Student: Which surface of the target does this minibinder cover?

Tutor: It covers an exposed strand of (R)-specific enoyl-CoA hydratase, along with a neighbouring patch of helices and loops. All the structures and outcomes we discuss are computed predictions, and none has been tested experimentally.

Student: Here is the target sequence: MIPEEGEIRSYERTFTEEDIERFAELSGDSGRQHVERDAEGRLMAQGLLTATLPTKIGGEMNYIARTLDFEFLQPVYAGETITCETEMTRVSEESERTLLASEFVCTNEDGTEVLRGESDGLIPK

And here is the starting binder, 63 residues long: MRIGDWELIKIEKVELDGESYTELTFRRGDEERISYHDDDPGSRLRLTETDDGEVVAENEKKN

Computed backbone of the complex, before any changes:
């Protein structure tokens, strides 16, 4: 489904310890902060696991990125619910495709930005 | 995750000389490209398909 310019789509997910552990297993070896708990018993999610939120929004539109720009701003720990909002900043229709630019921000339950970025690409017809 | 015709097929944390990196493997048909990145807080990752159809990954730390 092709979005309209200015449209905002959102998706939220609670990352569990299982999600973090499974992502580490699927991705191969993992850093200690993703497989070992810190002194407070927390596991940190991989930045690229958090990045699945904006890419899931894009995937639901059959979007193919030409540029993806991620800024990893704050740690995300198991048990946190993260909300991603993606705004379609430019939509230009062509005969064989729709050109799309977007900006996204992921926030935790406190409103703290944990990931932000932008993308441009296309949706094939 | 796709960038142009490149599909991200593998994400692996690796350790080289005591430093931890994220290894990304992109595939297009029979071709693969491997790059190394940091996705910890304070870093920025930019993935781009060039006009020649290659995938380029740039990584930097932000203060």
């Amino acid at each position: 489904m092709i979005p309209e310019e200015g449209e905002i789509r959102s998706y939220e997910r609670t990352f569990t310890e299982e999600d973090i552990e499974r992502f580490a297993e699927l991705s191969g070896d993992s850093g200690r902060q993703h497989v070992e708990r810190d002194a407070e018993g927390r596991l940190m999610a991989q930045g690229l696991l958090t990045a699945t939120l904006p890419t899931k929004i894009g995937g639901e539109m059959n979007y193919i990125a030409r540029t993806l720009d991620f800024e990893f701003l704050q740690p995300v720990y198991a048990g946190e619910t993260i909300t991603c909002e993606t705004e379609m900043t430019r939509v230009s229709e062509e005969s064989e495709r729709t050109l799309l630019a977007s900006e996204f921000v992921c926030t935790n339950e406190d409103g703290t930005e944990v990931l932000r970025g932008e993308s441009d690409g296309l949706i094939p017809k | 995750m796709r960038i142009g015709d490149w599909e991200l097929i593998k994400i692996e944390k690796v350790e080289l000389d005591g430093e931890s990196y994220t290894e990304l493997t992109f595939r297009r048909g029979d071709e693969e490209r491997i790059s190394y990145h940091d996705d910890d807080p304070g870093s920025r990752l930019r993935l781009t398909e060039t006009d020649d159809g290659e995938v380029v990954a740039e990584n930097e730390k932000k203060n």

How do they fit together?

Tutor: The binder's fourth strand, from Gly42 to Glu49, forms backbone hydrogen bonds with target Phe72, Phe70, Leu68 and Arg66. Binder Met1 rests against target Thr55, Leu68 and Phe70, while binder Ile11 meets target Phe23, Ser27 and Leu48. Each trial is compared with the best design so far, which we call the template.

Student: What does G4T do, in the binder's opening loop?

Tutor: It scores far below the template. Binder Gly4 makes a backbone hydrogen bond with target Ala65, and with threonine the binder has no reliable placement. Glycine allows backbone angles that a branched residue resists, so the loop may need that freedom.

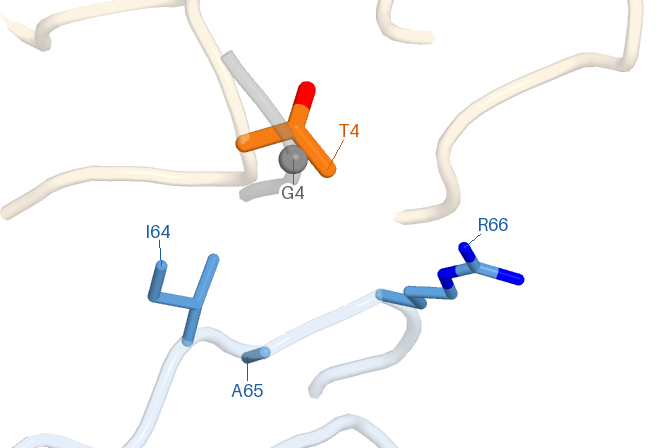
The G4T edit, with the old side chain gray, the new one orange, and target Ile64, Ala65 and Arg66 blue. Dashes in these pictures mark polar contacts in a single prediction; only those that persist from model to model count as bonds in the text.

Student: And S43L, in the fourth strand?

Tutor: Predicted affinity is much lower. Binder Ser43 pairs its backbone with target Phe72, but the variant's position is uncertain. Leucine could in principle make the same bond, so that contact alone doesn't explain the loss.

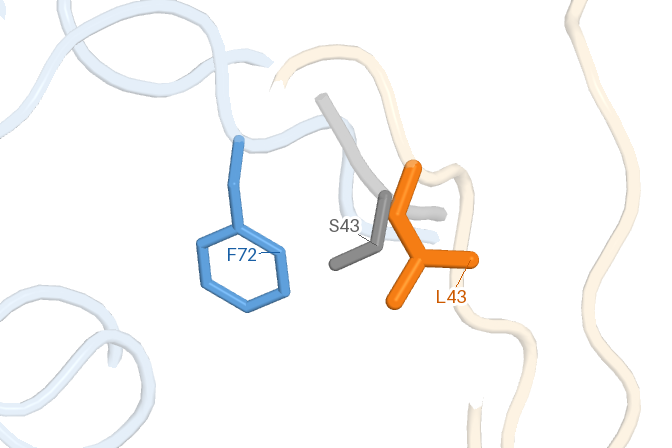
The S43L edit beside target Phe72.

Student: How does L47K fare, further along that strand?

Tutor: It also falls far below the template. Binder Leu47 bonds to the backbone of target Leu68, and the lysine variant gives no dependable complex. A charge may be hard to accommodate beside this hydrophobic part of the target.

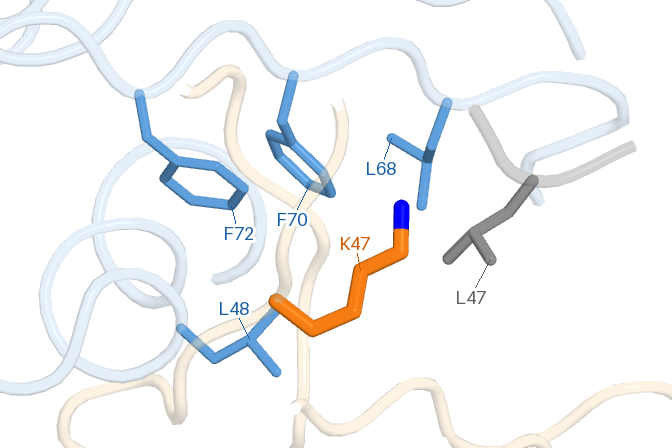
The L47K variant laid onto the template's pose, with target Leu48, Leu68, Phe70 and Phe72.

Student: What about L45G/R46K/E49R?

Tutor: Predicted affinity is far lower, and the binding mode is unresolved. In the template, binder Leu45 pairs with target Phe70, binder Arg46 touches target Asp69, and binder Glu49 forms a salt bridge with target Arg66. Glycine could loosen the strand, and the new arginine could repel target Arg66, but this trial can't separate the edits.

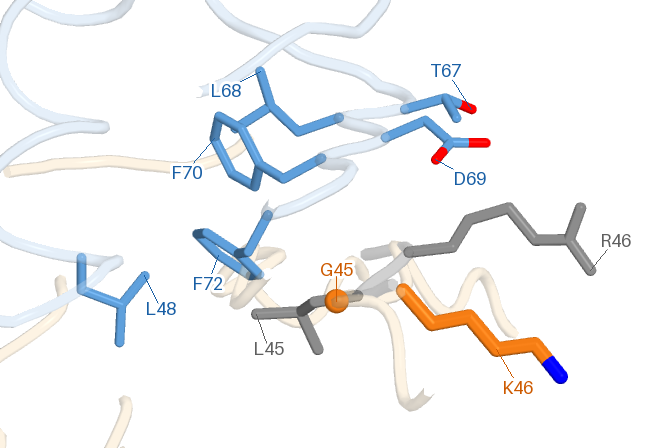
L45G and R46K laid onto the template's pose, with target Leu48, Thr67, Leu68, Asp69, Phe70 and Phe72.

Student: What comes of I11T/S43F/R44T?

Tutor: It scores about level with the template, which stays. Binder Thr11 touches target Ser27 but gives up Phe23 and Leu48. Binder Thr44 still meets target Glu71, without arginine's salt bridge to target Asp69. New contacts, from binder Arg46 to target Thr67 and binder Lys62 to target Glu71, may compensate. Binder Phe43 keeps the backbone bond to target Phe72, so bulk alone seems a poor explanation for S43L.

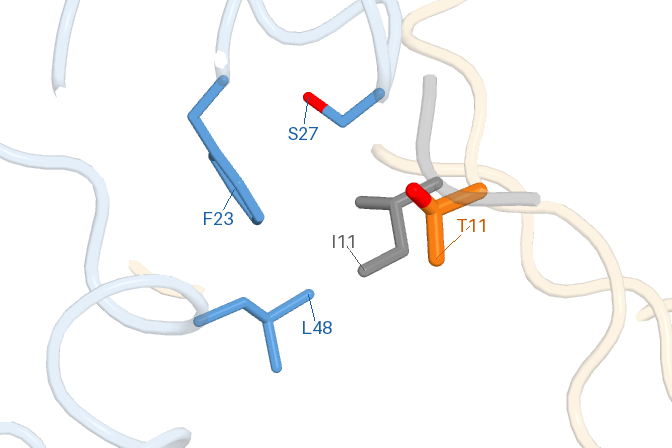
The I11T edit with target Phe23, Ser27 and Leu48.

Student: And M1F/K13L/L45A?

Tutor: Predicted affinity is essentially unchanged. Binder Phe1 keeps target Thr55 and Leu68 but loses Phe70, and binder Leu13 reaches target His34. Binder Ala45 preserves the backbone bond to target Phe70 and touches Phe72, while binder Thr22, Leu24 and His37 close in on target Leu48. In this combination, at least, position 45 can do without leucine.

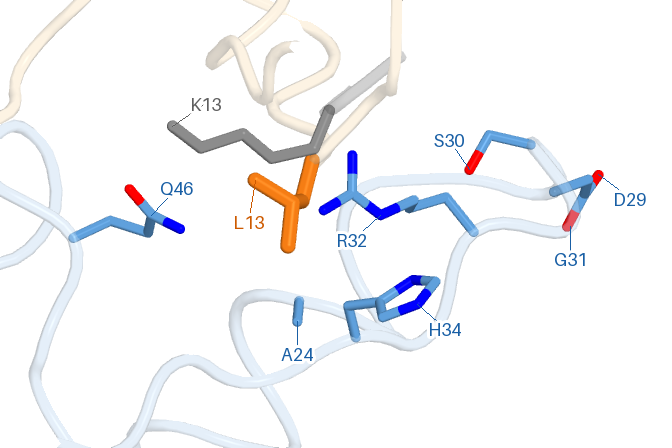
The K13L edit near target Asp29, Ser30, Gly31 and His34.

Student: What does I11V/E12R/K13R do to the first strand?

Tutor: The design scores about the same. Binder Val11 retains only target Phe23, though binder Leu24 now meets target Leu48. Binder Arg12 hydrogen-bonds to target Ser30 and removes a negative charge near target Asp29, while binder Arg13 only grazes the surface. Gains and losses may cancel.

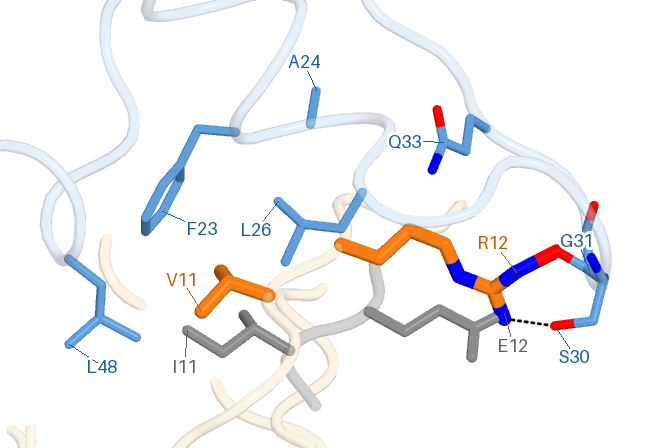
I11V and E12R, with target residues including Phe23, Ser30 and Leu48.

Student: What about R2K?

Tutor: There is no real change in predicted affinity. Both residues are positive, and both merely brush the target around Ala65. Elsewhere, binder Lys62 gains contact with target Glu71, and binder Ile11 loses a hydrogen bond to target Ser27.

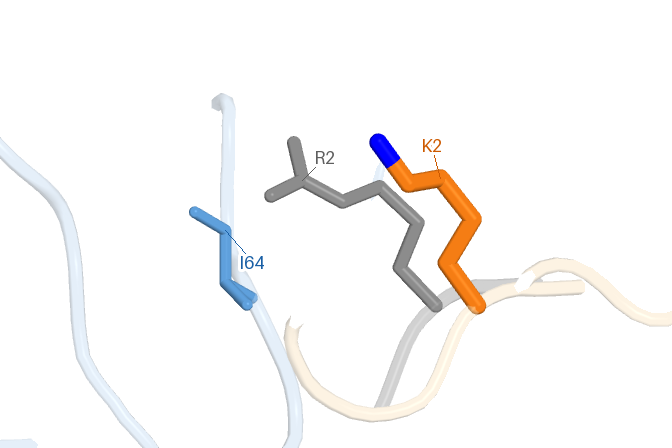
The R2K edit beside target Ile64.

Student: How does D39Q/R44Q/E49D compare?

Tutor: It scores below the template, with no trustworthy docked arrangement. Binder Asp39 normally hydrogen-bonds to the backbone of target Gly47 and Leu48, in a helix, where a carboxylate may fit better than a longer, neutral glutamine. The other edits alter the binder's salt-bridge partners for target Asp69 and Arg66, so any of the three could contribute.

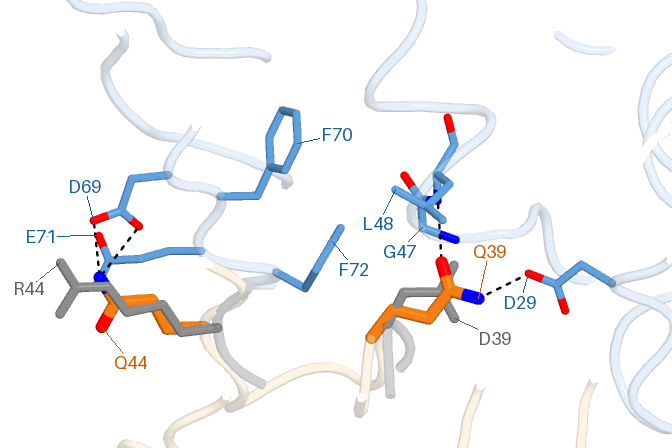
D39Q and R44Q, with target residues including Gly47, Leu48, Asp69 and Glu71.

Student: And K62L, near the binder's C terminus?

Tutor: This scores above the template and is carried forward. Binder Lys62 hardly reaches target Glu71, whereas leucine settles against it, plausibly along the nonpolar part of the glutamate side chain. Binder Leu45 also gains target Leu48, and binder Arg46 gains target Thr67. Close packing seems more useful here than a loosely placed opposite charge.

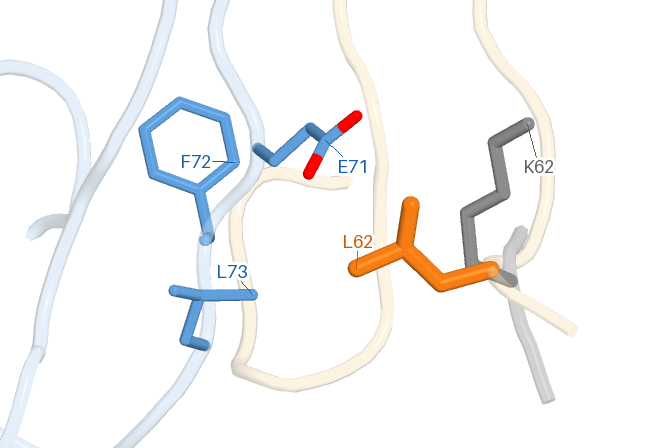
The K62L edit with target Glu71, Phe72 and Leu73.

Student: What happens with L47Q on that template?

Tutor: Predicted affinity is much lower. The pairing of binder Leu47 with target Leu68 gives way to an uncertain placement. Since neutral glutamine fares as poorly as lysine, the likely common cause is the loss of a hydrophobic side chain.

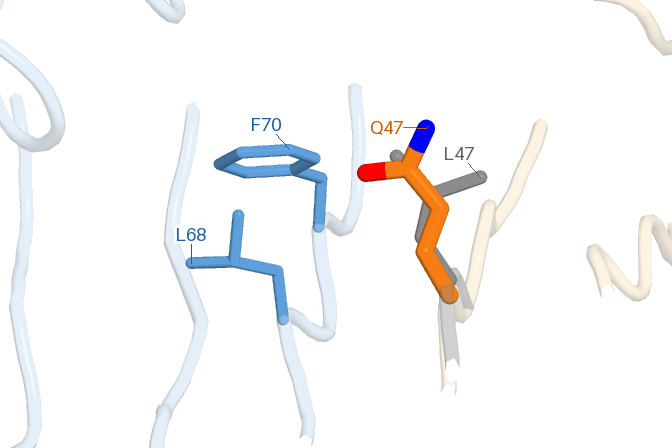
The L47Q edit with target Leu68 and Phe70.

Student: What about H37A, in the third strand?

Tutor: It scores far above the template and replaces it. Neither histidine nor alanine has a lasting contact with the target, so the effect appears indirect. Binder Ile11 gains packing against target Ser27, and binder Glu12 and Lys13 gain backbone bonds with target Ser27 and Gly28, respectively. Binder Met1 loses target Thr55, and binder Leu45 loses target Leu48. Perhaps the smaller residue lets the first strand seat more closely.

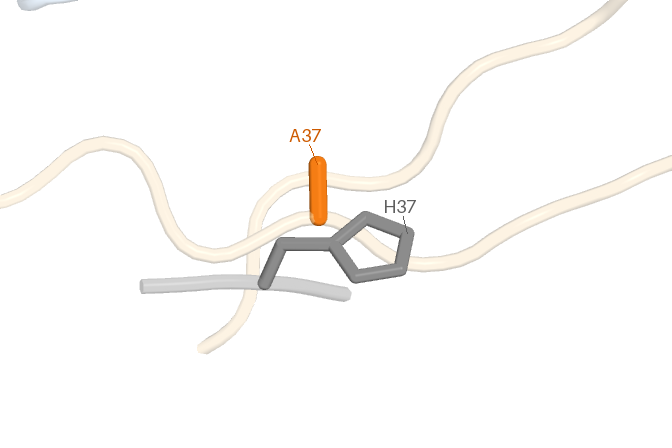
The H37A edit, with no target residue near enough to be drawn.

Student: How does K13F do?

Tutor: It scores level with the template and isn't kept. Binder Lys13 has a salt bridge to target Asp29 and a backbone bond to target Gly28. Phenylalanine instead bonds through its backbone to target Ser27 and lies across Asp29, Ser30 and Gly31. Binder Asp39 also no longer sits near the like charge of target Asp29, which may offset the missing bridge.

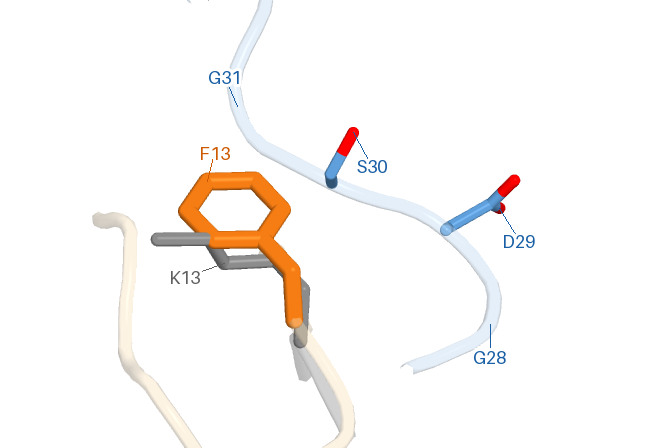
The K13F edit with target Gly28, Asp29, Ser30 and Gly31.

Student: And D40Q, in the loop before the fourth strand?

Tutor: Predicted affinity holds steady, and the template stays. Binder Asp40 skims target Gln33 and Phe72, and glutamine skims only the latter. The backbone bond from binder Lys13 to target Gly28 disappears at no evident cost.

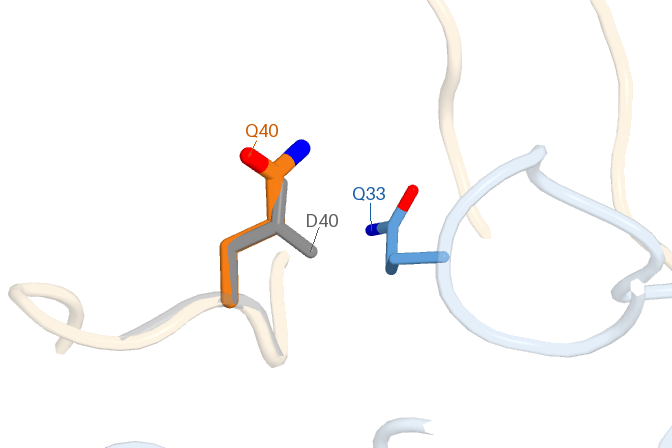
The D40Q edit near target Gln33.

Student: What does K13R do by itself?

Tutor: It scores much the same. Arginine keeps the charge but loses the salt bridge to target Asp29 and the bond to target Gly28, leaving faint contact with target Ser27 and Ser30. That suggests those interactions contribute little.

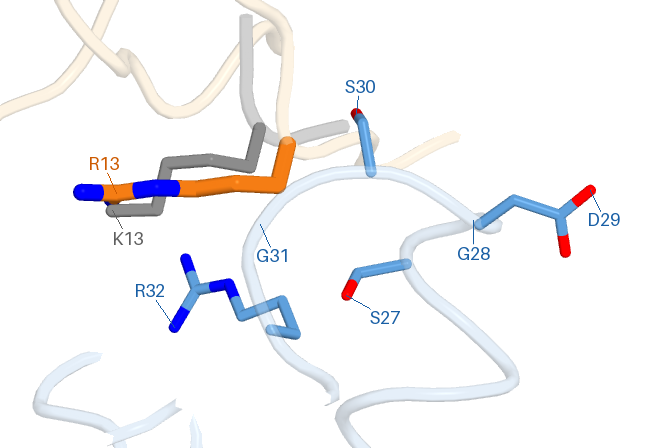
The K13R edit alongside target Ser27 through Arg32.

Student: And E12S, next door?

Tutor: Predicted affinity is again about equal. Binder Glu12 has a backbone bond with target Ser27, which serine scarcely touches, and binder Lys13 loses its bond to target Gly28. Both bonds arrive with H37A, so they are unlikely to be the whole reason for that edit's large gain.

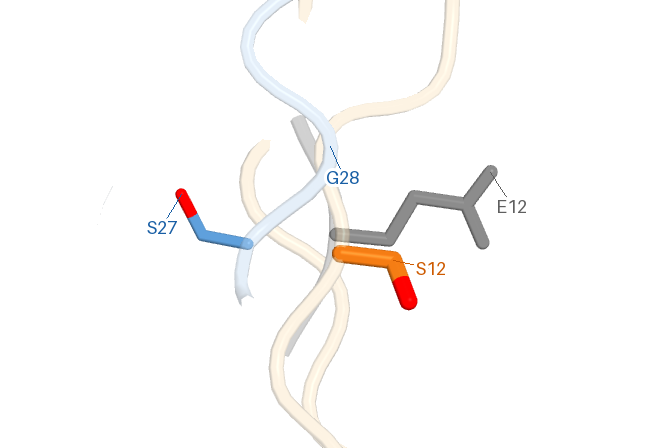
The E12S edit with target Ser27 and Gly28.

Student: What is the outcome of S20P/T22S/D40Q?

Tutor: Predicted affinity is higher, and all three edits enter the template. In the binder's second strand, position 20 stays clear of the target, while position 22 goes from brushing target Asp29 and Leu48 to brushing only Leu48. Binder Gln40 just grazes target Phe72. These contacts don't explain the gain. D40Q alone is neutral, which points to the second-strand edits or to the combination.

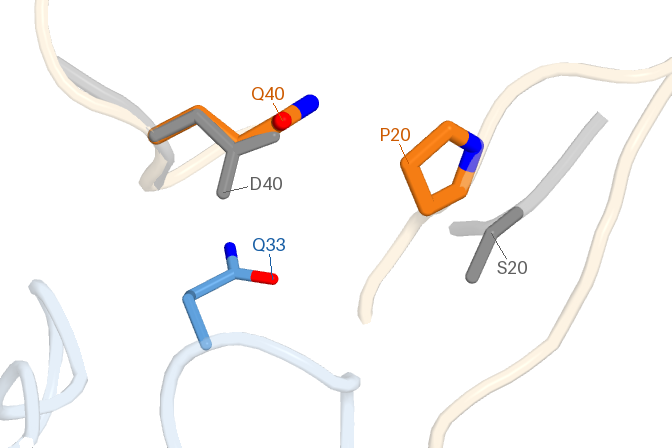
D40Q and S20P, with target Gln33.

Student: How about I11M?

Tutor: It scores on a par with the template, so isoleucine stays. Methionine covers the same target residues, Phe23, Ser27 and Leu48, suggesting that this patch accepts different hydrophobic shapes.

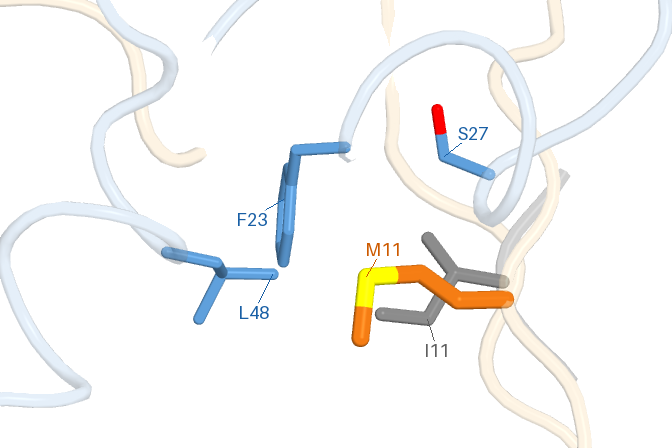
The I11M edit with target Phe23, Ser27 and Leu48.

Student: And R2W/R44L/R46N?

Tutor: That scores far below the template. Binder Arg44 and Arg46 both form salt bridges with target Asp69, and the variant replaces these with a hydrogen bond from binder Asn46. Binder Trp2 loses arginine's contact with target Ile64. Binder Leu45 gains packing on target Phe70 as binder Met1 loses it, and binder Leu62 leaves target Glu71. Removing both positive charges beside an acidic residue is a plausible cause, though no edit is isolated.

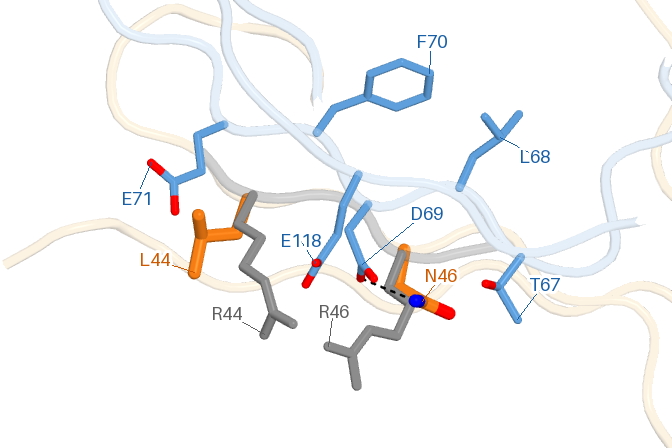
R46N and R44L, with target residues including Thr67, Asp69 and Glu71.

Student: Which design is best overall?

Tutor: The one carrying S20P/T22S/H37A/D40Q/K62L. It scores far above the start, and its interface is predicted with confidence. Its sequence is: MRIGDWELIKIEKVELDGEPYSELTFRRGDEERISYADDQPGSRLRLTETDDGEVVAENEKLN

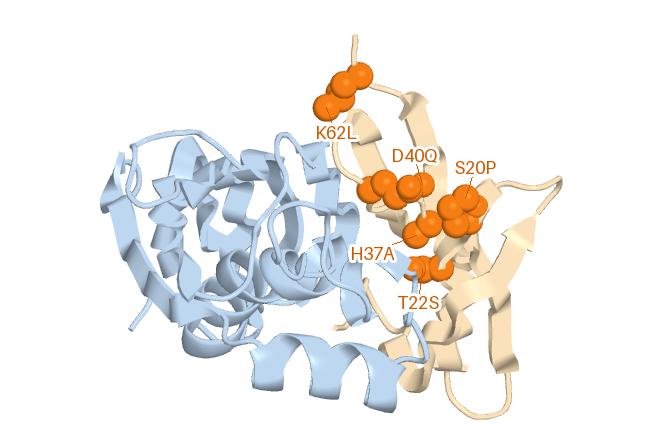
The whole final complex, with the target pale blue, the binder pale orange, and side chains that differ from the start as orange spheres.

Student: So what does this target want from a binder?

Tutor: The predictions favor a strand, binder positions 42 to 49, that pairs with the target's backbone from Arg66 to Phe72. It carries hydrophobic Leu47 and charges that complement the target: binder Arg44 and Arg46 for target Asp69, and binder Glu49 for target Arg66.

Around the strand, they favor binder Gly4 beside target Ala65 and binder Asp39 against the backbone of target Gly47 and Leu48. Nonpolar side chains complete the interface, with binder Met1 and Ile3 on target Leu68, binder Ile11 near target Phe23, and binder Leu62 on target Glu71. Within the binder, small Ala37 is preferred, as is the combination of Pro20, Ser22 and Gln40. Binder positions 11 to 13 tolerate considerable variety.

The predictions argue against threonine at binder position 4, leucine at 43, and a polar or charged residue at 47. With less certainty, because those edits come in groups, they also discourage glycine at 45, replacing Asp39 or Glu49, and removing both arginines that face target Asp69.